# Minibinder design against ribonuclease P protein component

The target is the ribonuclease P protein component from Cryptobacteroides.

Target sequence: MDSRLSKTFTKRERLCGKGAISRLLSKGLSGYAGCIRFTCMPDNGDVCDRILVSVPKKLFRRAVKRNLLKRRIRESFRLQKHCLGDAACSDIMFVYNSKEVKSFNEVYQSIGKALETIRGAGRKSIPDRCSDNCPDAGGTSGDRESD

Starting binder, 72 residues: SSFLIQFFERFFNILEKLVEQGQYEEARKAYENLKENEEDIEDSYFVKDEEDADLIDVMFDAFENYLEEALQ

Predicted complex (target, then binder):
């Protein structure tokens, strides 16, 4: 899966189709990891994973905070999606699940745990590169909290 | 929660139809109207647990994401 190795986040990696979203919501497998709740539908039939990112308006009324958290989730996924290995591509929903604006490092760790769970549930076991020993900054541009 | 998913599909169909017909302002208005009535949706579907509450939040973010992509 070349998209998992690139550490980019492309338009194709956005989950936008009604049918795929409906299947994810009705049949997806859910879990919690730190400040993230996630739902996953494996084997999406595409050449890349596709993600839907949600930050509830009831938790954060200001769009600036919601957009900040969505960016942190997308960047965390972008940097760690390689941890899904060679499994079939998945549709994944990430929902922010905290009343606090968590730091990039906390979001990064939460996404890493979510990806470990998704990989473990669907495929062969590979040593986790997404655990607590992932570099918090690894050269990522996502540590900025400003727009 | 199956009733909320059926609602999601129906409303998504409305947005898709409006966008496909080039009625972008109408699609945005339909979404804004739905947002104004979010509490009515919660009441109508007897949202009683964390899964249903989360589902409504996800539905609105999915609609927003769809419109953002379609209306670029």
């Amino acid at each position: 899966m070349d998209s998992r190795l690139s550490k980019t986040f492309t338009k194709r990696e956005r989950l936008c189709g009604k049918g795929a979203i409906s299947r994810l919501l009705s049949k997806g497998l859910s879990g919690y990891a730190g400040c993230i709740r996630f739902t996953c539908m494996p084997d999406n039939g595409d050449v890349c994973d596709r993600i839907l990112v949600s930050v509830p308006k009831k938790l954060f009324r200001r769009a600036v905070k919601r957009n900040l958290l969505k960016r942190r989730i997308r960047e965390s996924f972008r940097l760690q999606k390689h941890c899904l290995g060679d499994a079939a591509c998945s549709d994944i929903m990430f929902v922010y699940n905290s009343k606090e604006v968590k730091s990039f490092n906390e979001v990064y760790q939460s996404i890493g745990k979510a990806l470990e769970t998704i990989r473990g549930a669907g495929r062969k076991s590979i040593p986790d590169r997404c655990s607590d020993n992932c570099p918090d900054a690894g050269g990522t541009s996502g540590d900025r909290e400003s727009d | 929660s199956s009733f909320l998913i059926q609602f999601f599909e129906r409303f998504f169909n409305i947005l898709e139809k409006l966008v496909e017909q080039g009625q972008y302002e109408e699609a945005r208005k339909a979404y804004e109207n739905l947002k104004e009535n979010e509490e009515d949706i919660e009441d109508s579907y007897f949202v009683k647990d964390e899964e249903d509450a989360d589902l409504i939040d996800v539905m609105f973010d999915a609609f927003e994401n769809y419109l953002e992509e379609a209306l670029q």

None of these binders has been made or tested, and all structures and binding effects are computed predictions.

## The faces of binder helices 1 and 3

Evaluating I5L, F12W, A62P and E69R together suggests far poorer binding than the starting design. In the start, binder I5 rests on target L25 and S26, and binder F12 on target K18, while A62 and E69 only graze the target. The variant has no reliable bound model. Proline may disrupt helix 3, and tryptophan may be too large for its site, but four simultaneous swaps leave the cause open.

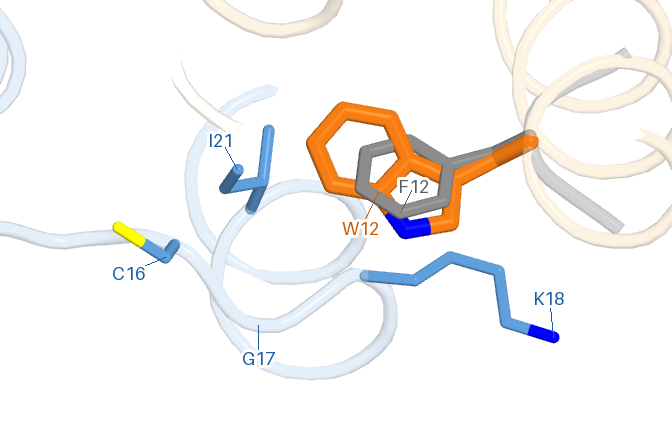
F12W laid onto the earlier design's pose near target C16, G17, K18 and I21, with the old side chain gray, the new one orange and target residues blue. Each close-up shows one of several predicted models, with close polar atoms joined by dashes; the discussion ignores those that don't recur across predictions.

With I5V and D61F, the binder is expected to bind far less readily. Binder D61 normally hydrogen bonds to target S54 and forms a salt bridge with target K70, and phenylalanine can do neither. That loss plausibly explains why no convincing complex emerges, although the shorter valine may also reach target L25 and S26 less well.

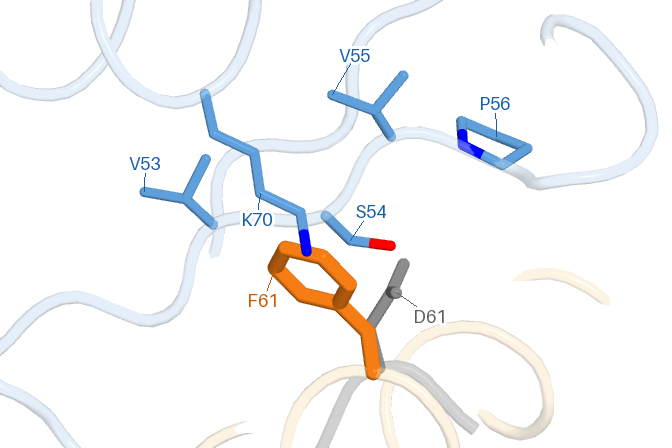
D61F laid onto the earlier design's pose, with target V53, S54, V55, P56 and K70.

For E38T with V58M, the predicted effect on binding is strongly unfavorable. Binder E38, on helix 2, has no consistent partner at this stage, while binder V58 lies against target M93. A long, flexible methionine may fit there less well than compact valine, but the variant's placement is too uncertain to tell.

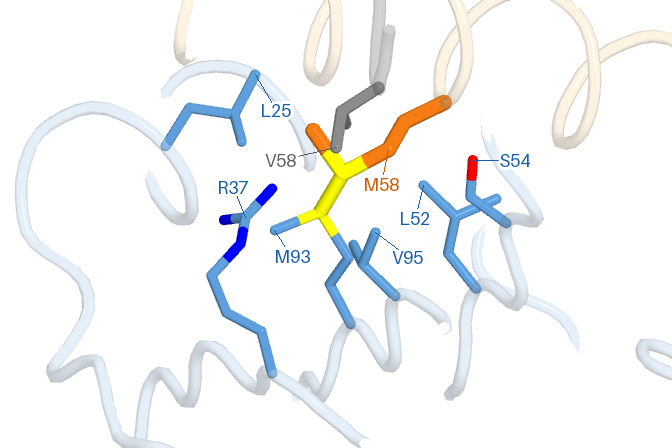
V58M with target L25, R37, L52, S54, M93 and V95.

## Polar positions on helix 3 and the binder's tail

With E64K in place, the target is predicted to be engaged far worse than by the working design, which is still the start. Binder E64 makes no lasting contact and the variant cannot be placed reliably, so contacts do not explain the drop. The target site is rich in lysine and arginine, and turning a negative charge positive may weaken the overall attraction.

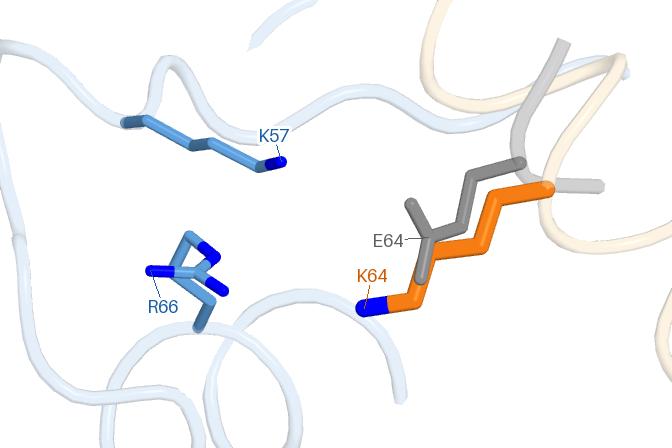
E64K laid onto the earlier design's pose, with target K57 and R66.

Modelling D54N suggests poorer binding. Binder D54 forms a salt bridge with target R37. Asparagine keeps the shape but drops the charge, and the variant has no dependable pose. It may be that the swap gives up an interaction and offers nothing in exchange.

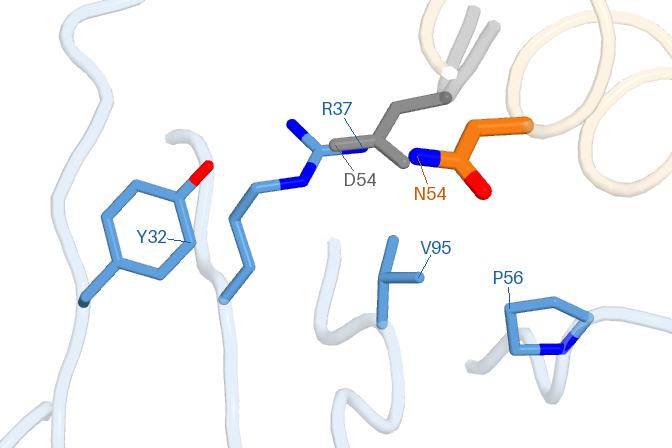
D54N with target Y32, R37, P56 and V95.

Given Q72N, the binder is predicted to bind more readily, and this variant becomes the working design. The swap shortens the binder's last side chain by one carbon. Both amides only brush target K11, so the local contacts do not account for the gain.

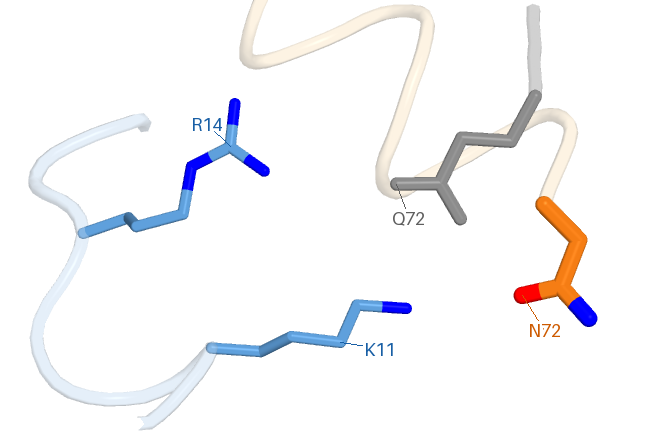
Q72N with target K11 and R14.

## Binder helix 2 and the nonpolar patch around target L25 and M93

For E38R with M59Y, the computed call is unfavorable. In the current working design, binder E38 forms a salt bridge with target K57, which arginine barely reaches. Binder Y59 gains packing on target I21, where methionine had no regular contact. Meanwhile binder I5 leaves target L25 and S26, and binder F8 leaves target I21. The lost helix 1 packing may outweigh the new contact, but the two swaps cannot be separated here.

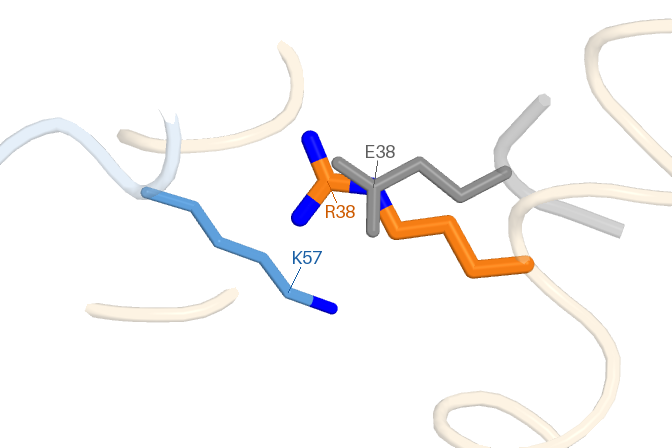
E38R with target K57.

With F12I, E50R, L55Q and V58A in place, predicted engagement is far worse than for the working design, and no trustworthy complex forms. All four original residues pack on the target: F12 on K18, E50 on K58, L55 on L25, and V58 on L52 and M93. Three swaps shrink a nonpolar side chain or make it polar, and the fourth puts a positive charge by a lysine. Any of them could contribute.

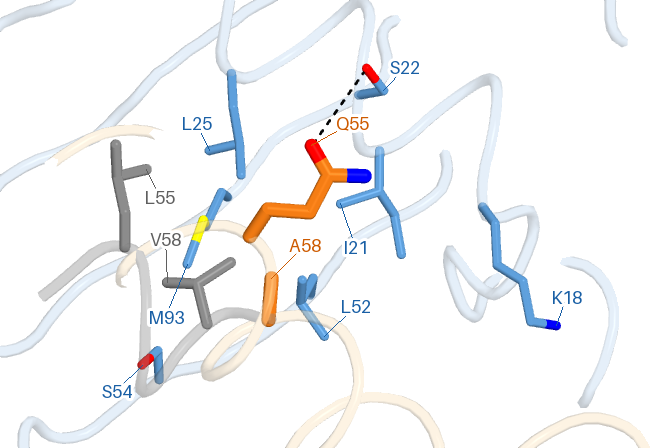
V58A and L55Q with target K18, I21, S22, L25, L52, S54 and M93.

Evaluating E39D, V58I, E68I and E69V suggests better binding, and all four enter the working design. Binder I58 keeps valine's branched shape and packs on target M93 and V95 instead of L52 and M93. Binder I68 trades a salt bridge with target R14 for packing on it, and binder V69 lies on target R14 and C16, where glutamate lay on K11. Binder D39 just reaches target K57.

Elsewhere, binder A62 settles on target L52, binder N65 hydrogen bonds to the backbone of target L15, and the backbone of binder N72 bonds to target K11, while binder I5 loses target L25. Helix 3 seems to seat more closely, perhaps because the carbon stem of an arginine can support nonpolar packing. No single swap can take the credit.

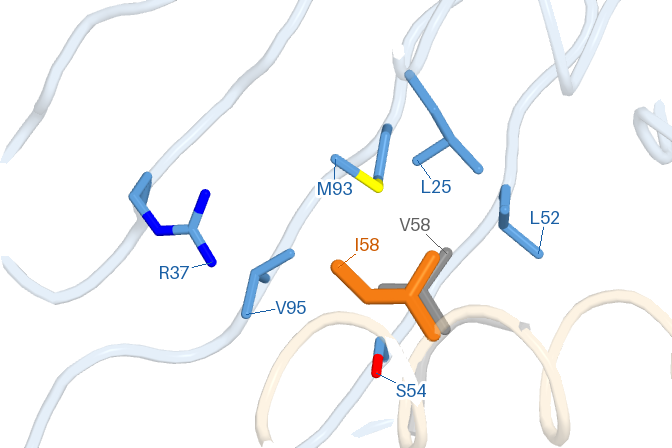
V58I with target L25, R37, L52, S54, M93 and V95.

## Around target K18, L25 and P56

Carrying E9K, the binder is expected to bind about as before, and the swap is not kept. Binder E9 packs on target K18 and S22 and hydrogen bonds to S22. Lysine retains only the K18 packing, while binder D57 gains contact with target K57. The S22 bond appears dispensable, and this position tolerates a charge reversal.

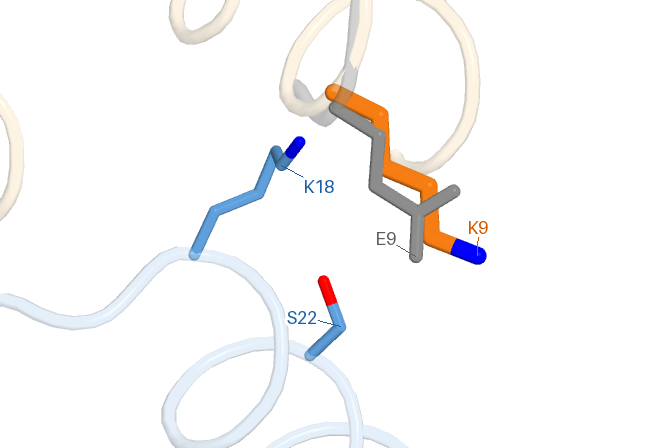
E9K with target K18 and S22.

For N13S with D54I, the prediction is favorable, and both swaps are carried forward. Binder S13 keeps asparagine's hydrogen bond to target K18 without its packing. Binder D54, by now paired with target K58, gives way to an isoleucine that packs on target P56. Binder E51 gains a salt bridge with target R37, and binder D57 meets target K57. Position 54 therefore need not be acidic. Unlike asparagine, isoleucine may repay the lost charge by covering the proline ring, although its effect is not isolated.

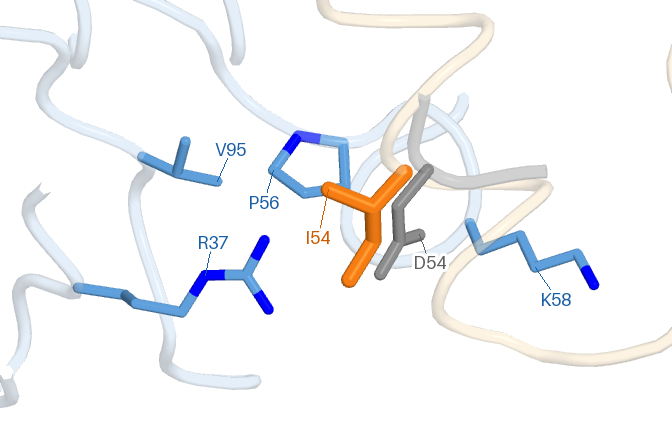
D54I with target R37, P56, K58 and V95.

With F12Q and N72Q in place, the modelled binder engages the target worse than the working design does. Binder F12 packs on target K18 and I21, whereas glutamine keeps K18, loses I21 and hydrogen bonds to the backbone of target C16. Position 72 keeps its backbone bond to target K11. Binder E42, I54 and D57 gain contacts, but E9, E16 and L55 lose packing on target S22, K18 and L25, respectively. A polar bond may be a poor substitute for the ring, though undoing Q72N could also contribute.

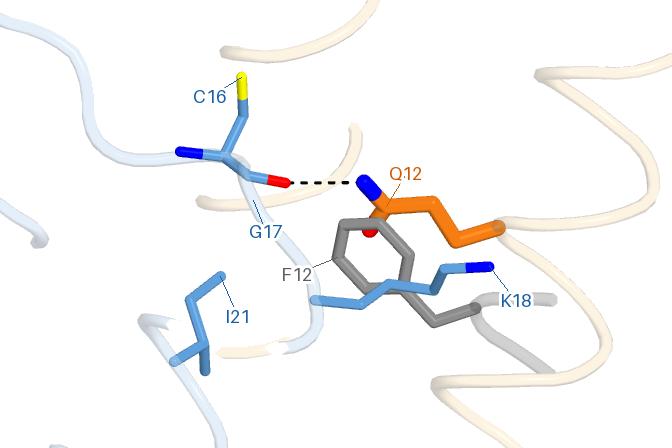
F12Q with target C16, G17, K18 and I21.

Modelling I14E with M59Y suggests better binding, and the working design takes both. Binder position 14 has no stable target contact either way, though glutamate adds charge complementary to the target. Binder Y59 now packs on target L25, as does binder I58, and binder E42 forms a salt bridge with target K57. Binder F8, E9 and L55 lose packing on target I21, S22 and L25, respectively. Tyrosine lay on I21 in the earlier variant with E38R, so its value may depend on its surroundings.

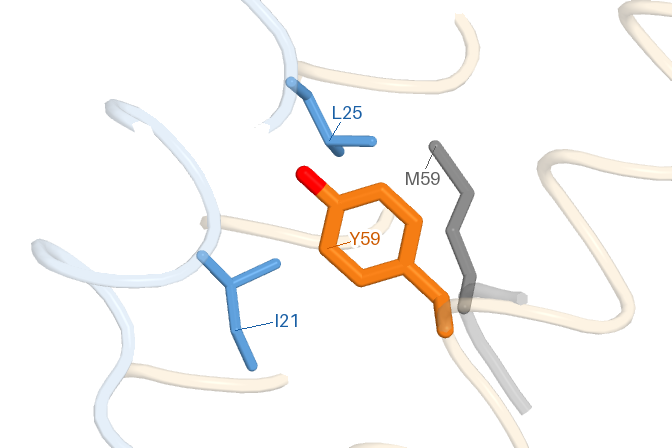
M59Y with target I21 and L25.

With F12L and L55K, the binder is predicted to bind far less readily. Binder L12 holds target K18 but not I21, and binder K55 loses the light touch that leucine had on target L25. Binder Y59 picks up I21, while binder I58 comes off L25. Thinner nonpolar packing and an extra positive charge are both plausible causes.

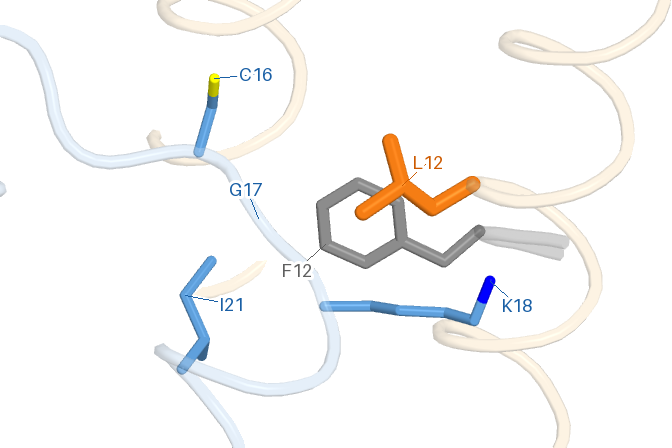
F12L with target C16, G17, K18 and I21.

For Q6N with F12L, the computed call is unfavorable. Binder position 6 has no regular partner in either form. Leucine again misses target I21, binder Y59 again picks it up, and binder I58 again leaves target L25. Binder E9 also loses its bond to target S22, while binder D61 and N65 gain packing on target V53 and L15. The repeated pattern suggests that phenylalanine spans K18 and I21 in a way leucine cannot. The steeper drop in the previous variant may reflect L55K.

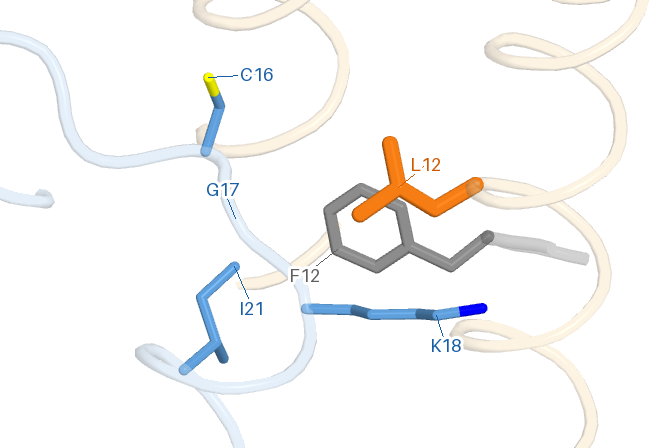
F12L with target C16, G17, K18 and I21.

## Target K57 and the K11 to C16 stretch

With E38R alone, the target is predicted to be engaged about as well as by the working design, which stays unchanged. The salt bridge from binder E38 to target K57 becomes a close approach of like charges, at little apparent cost. Nearby binder acids D39 and E42 may compensate. This also cautions against blaming E38R alone for the earlier decline with M59Y.

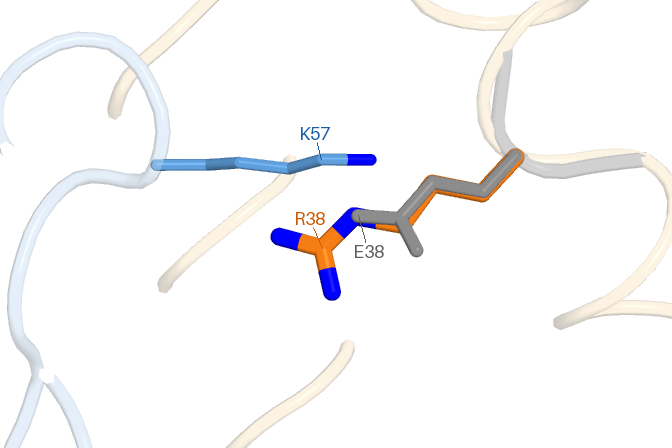
E38R with target K57.

Evaluating E38K, Y59H, Y66Q and V69A suggests far poorer binding. Binder K38 loses target K57, and binder H59 loses target L25. Binder Q66 still packs on target C16, but binder A69 only skims target K11, where valine covered K11, R14 and C16. Binder F12 also loses its packing, and binder E9 its bond to target S22. New salt bridges from binder D39 and D43 to target R66 and K57 do not compensate. Since position 38 tolerates arginine, reduced packing is the likelier cause.

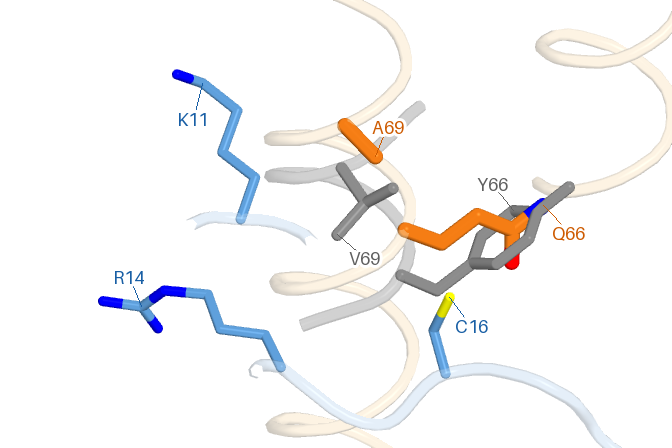
V69A and Y66Q with target K11, R14 and C16.

## The assembled interface

The best design overall is the working design reached with I14E and M59Y. It also carries N13S, E39D, D54I, V58I, E68I, V69 from the E69V swap, and Q72N. It is predicted to bind far better than the start, and its interface is modelled with confidence.

Final binder: SSFLIQFFERFFSELEKLVEQGQYEEARKAYENLKENEDDIEDSYFVKDEEDAILIDIYFDAFENYLIVALN

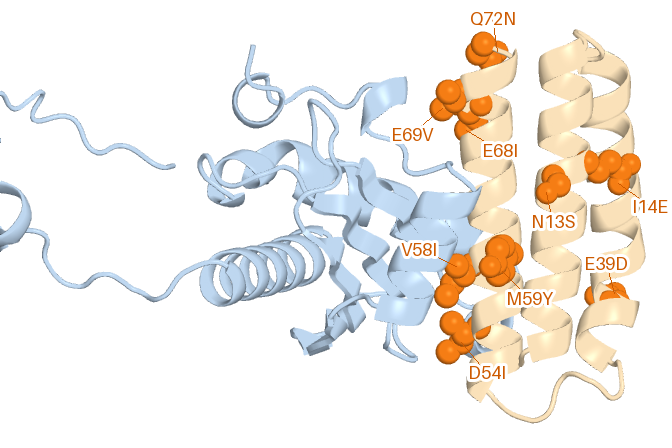
The whole final complex, with the target pale blue, the binder pale orange and side chains that differ from the start as orange spheres.

## What the target wants from a binder

The predictions favor an acidic binder with well-fitted nonpolar side chains along helix 3. Binder I54 covers target P56, I58 and Y59 share target L25, and I58 also meets target M93. Small binder A62 sits on target L52, while binder Y66, I68 and V69 cover target K11, R14 and C16. On helix 1, phenylalanine is preferred at 12, spanning target K18 and I21. Every variant replacing it fares worse, although each includes other swaps.

Polar contacts accompany this packing. Binder D61 pairs with target S54 and K70, N65 with target R14 and the backbone of L15 and I51, and E51 with target R37. Binder S13 and E16 hold target K18, and acids at binder 38, 39 and 42 gather around target K57. Asparagine is favored over glutamine at 72.

The predictions argue against lysine at binder 64 and asparagine at 54, each tried alone. Combined swaps also suggest avoiding proline within helix 3, a bulky nonpolar residue at 61, and smaller or more polar residues at the packing positions. Individual charges matter unevenly, since reversal at binder 9 or 38 alone leaves predicted binding about the same.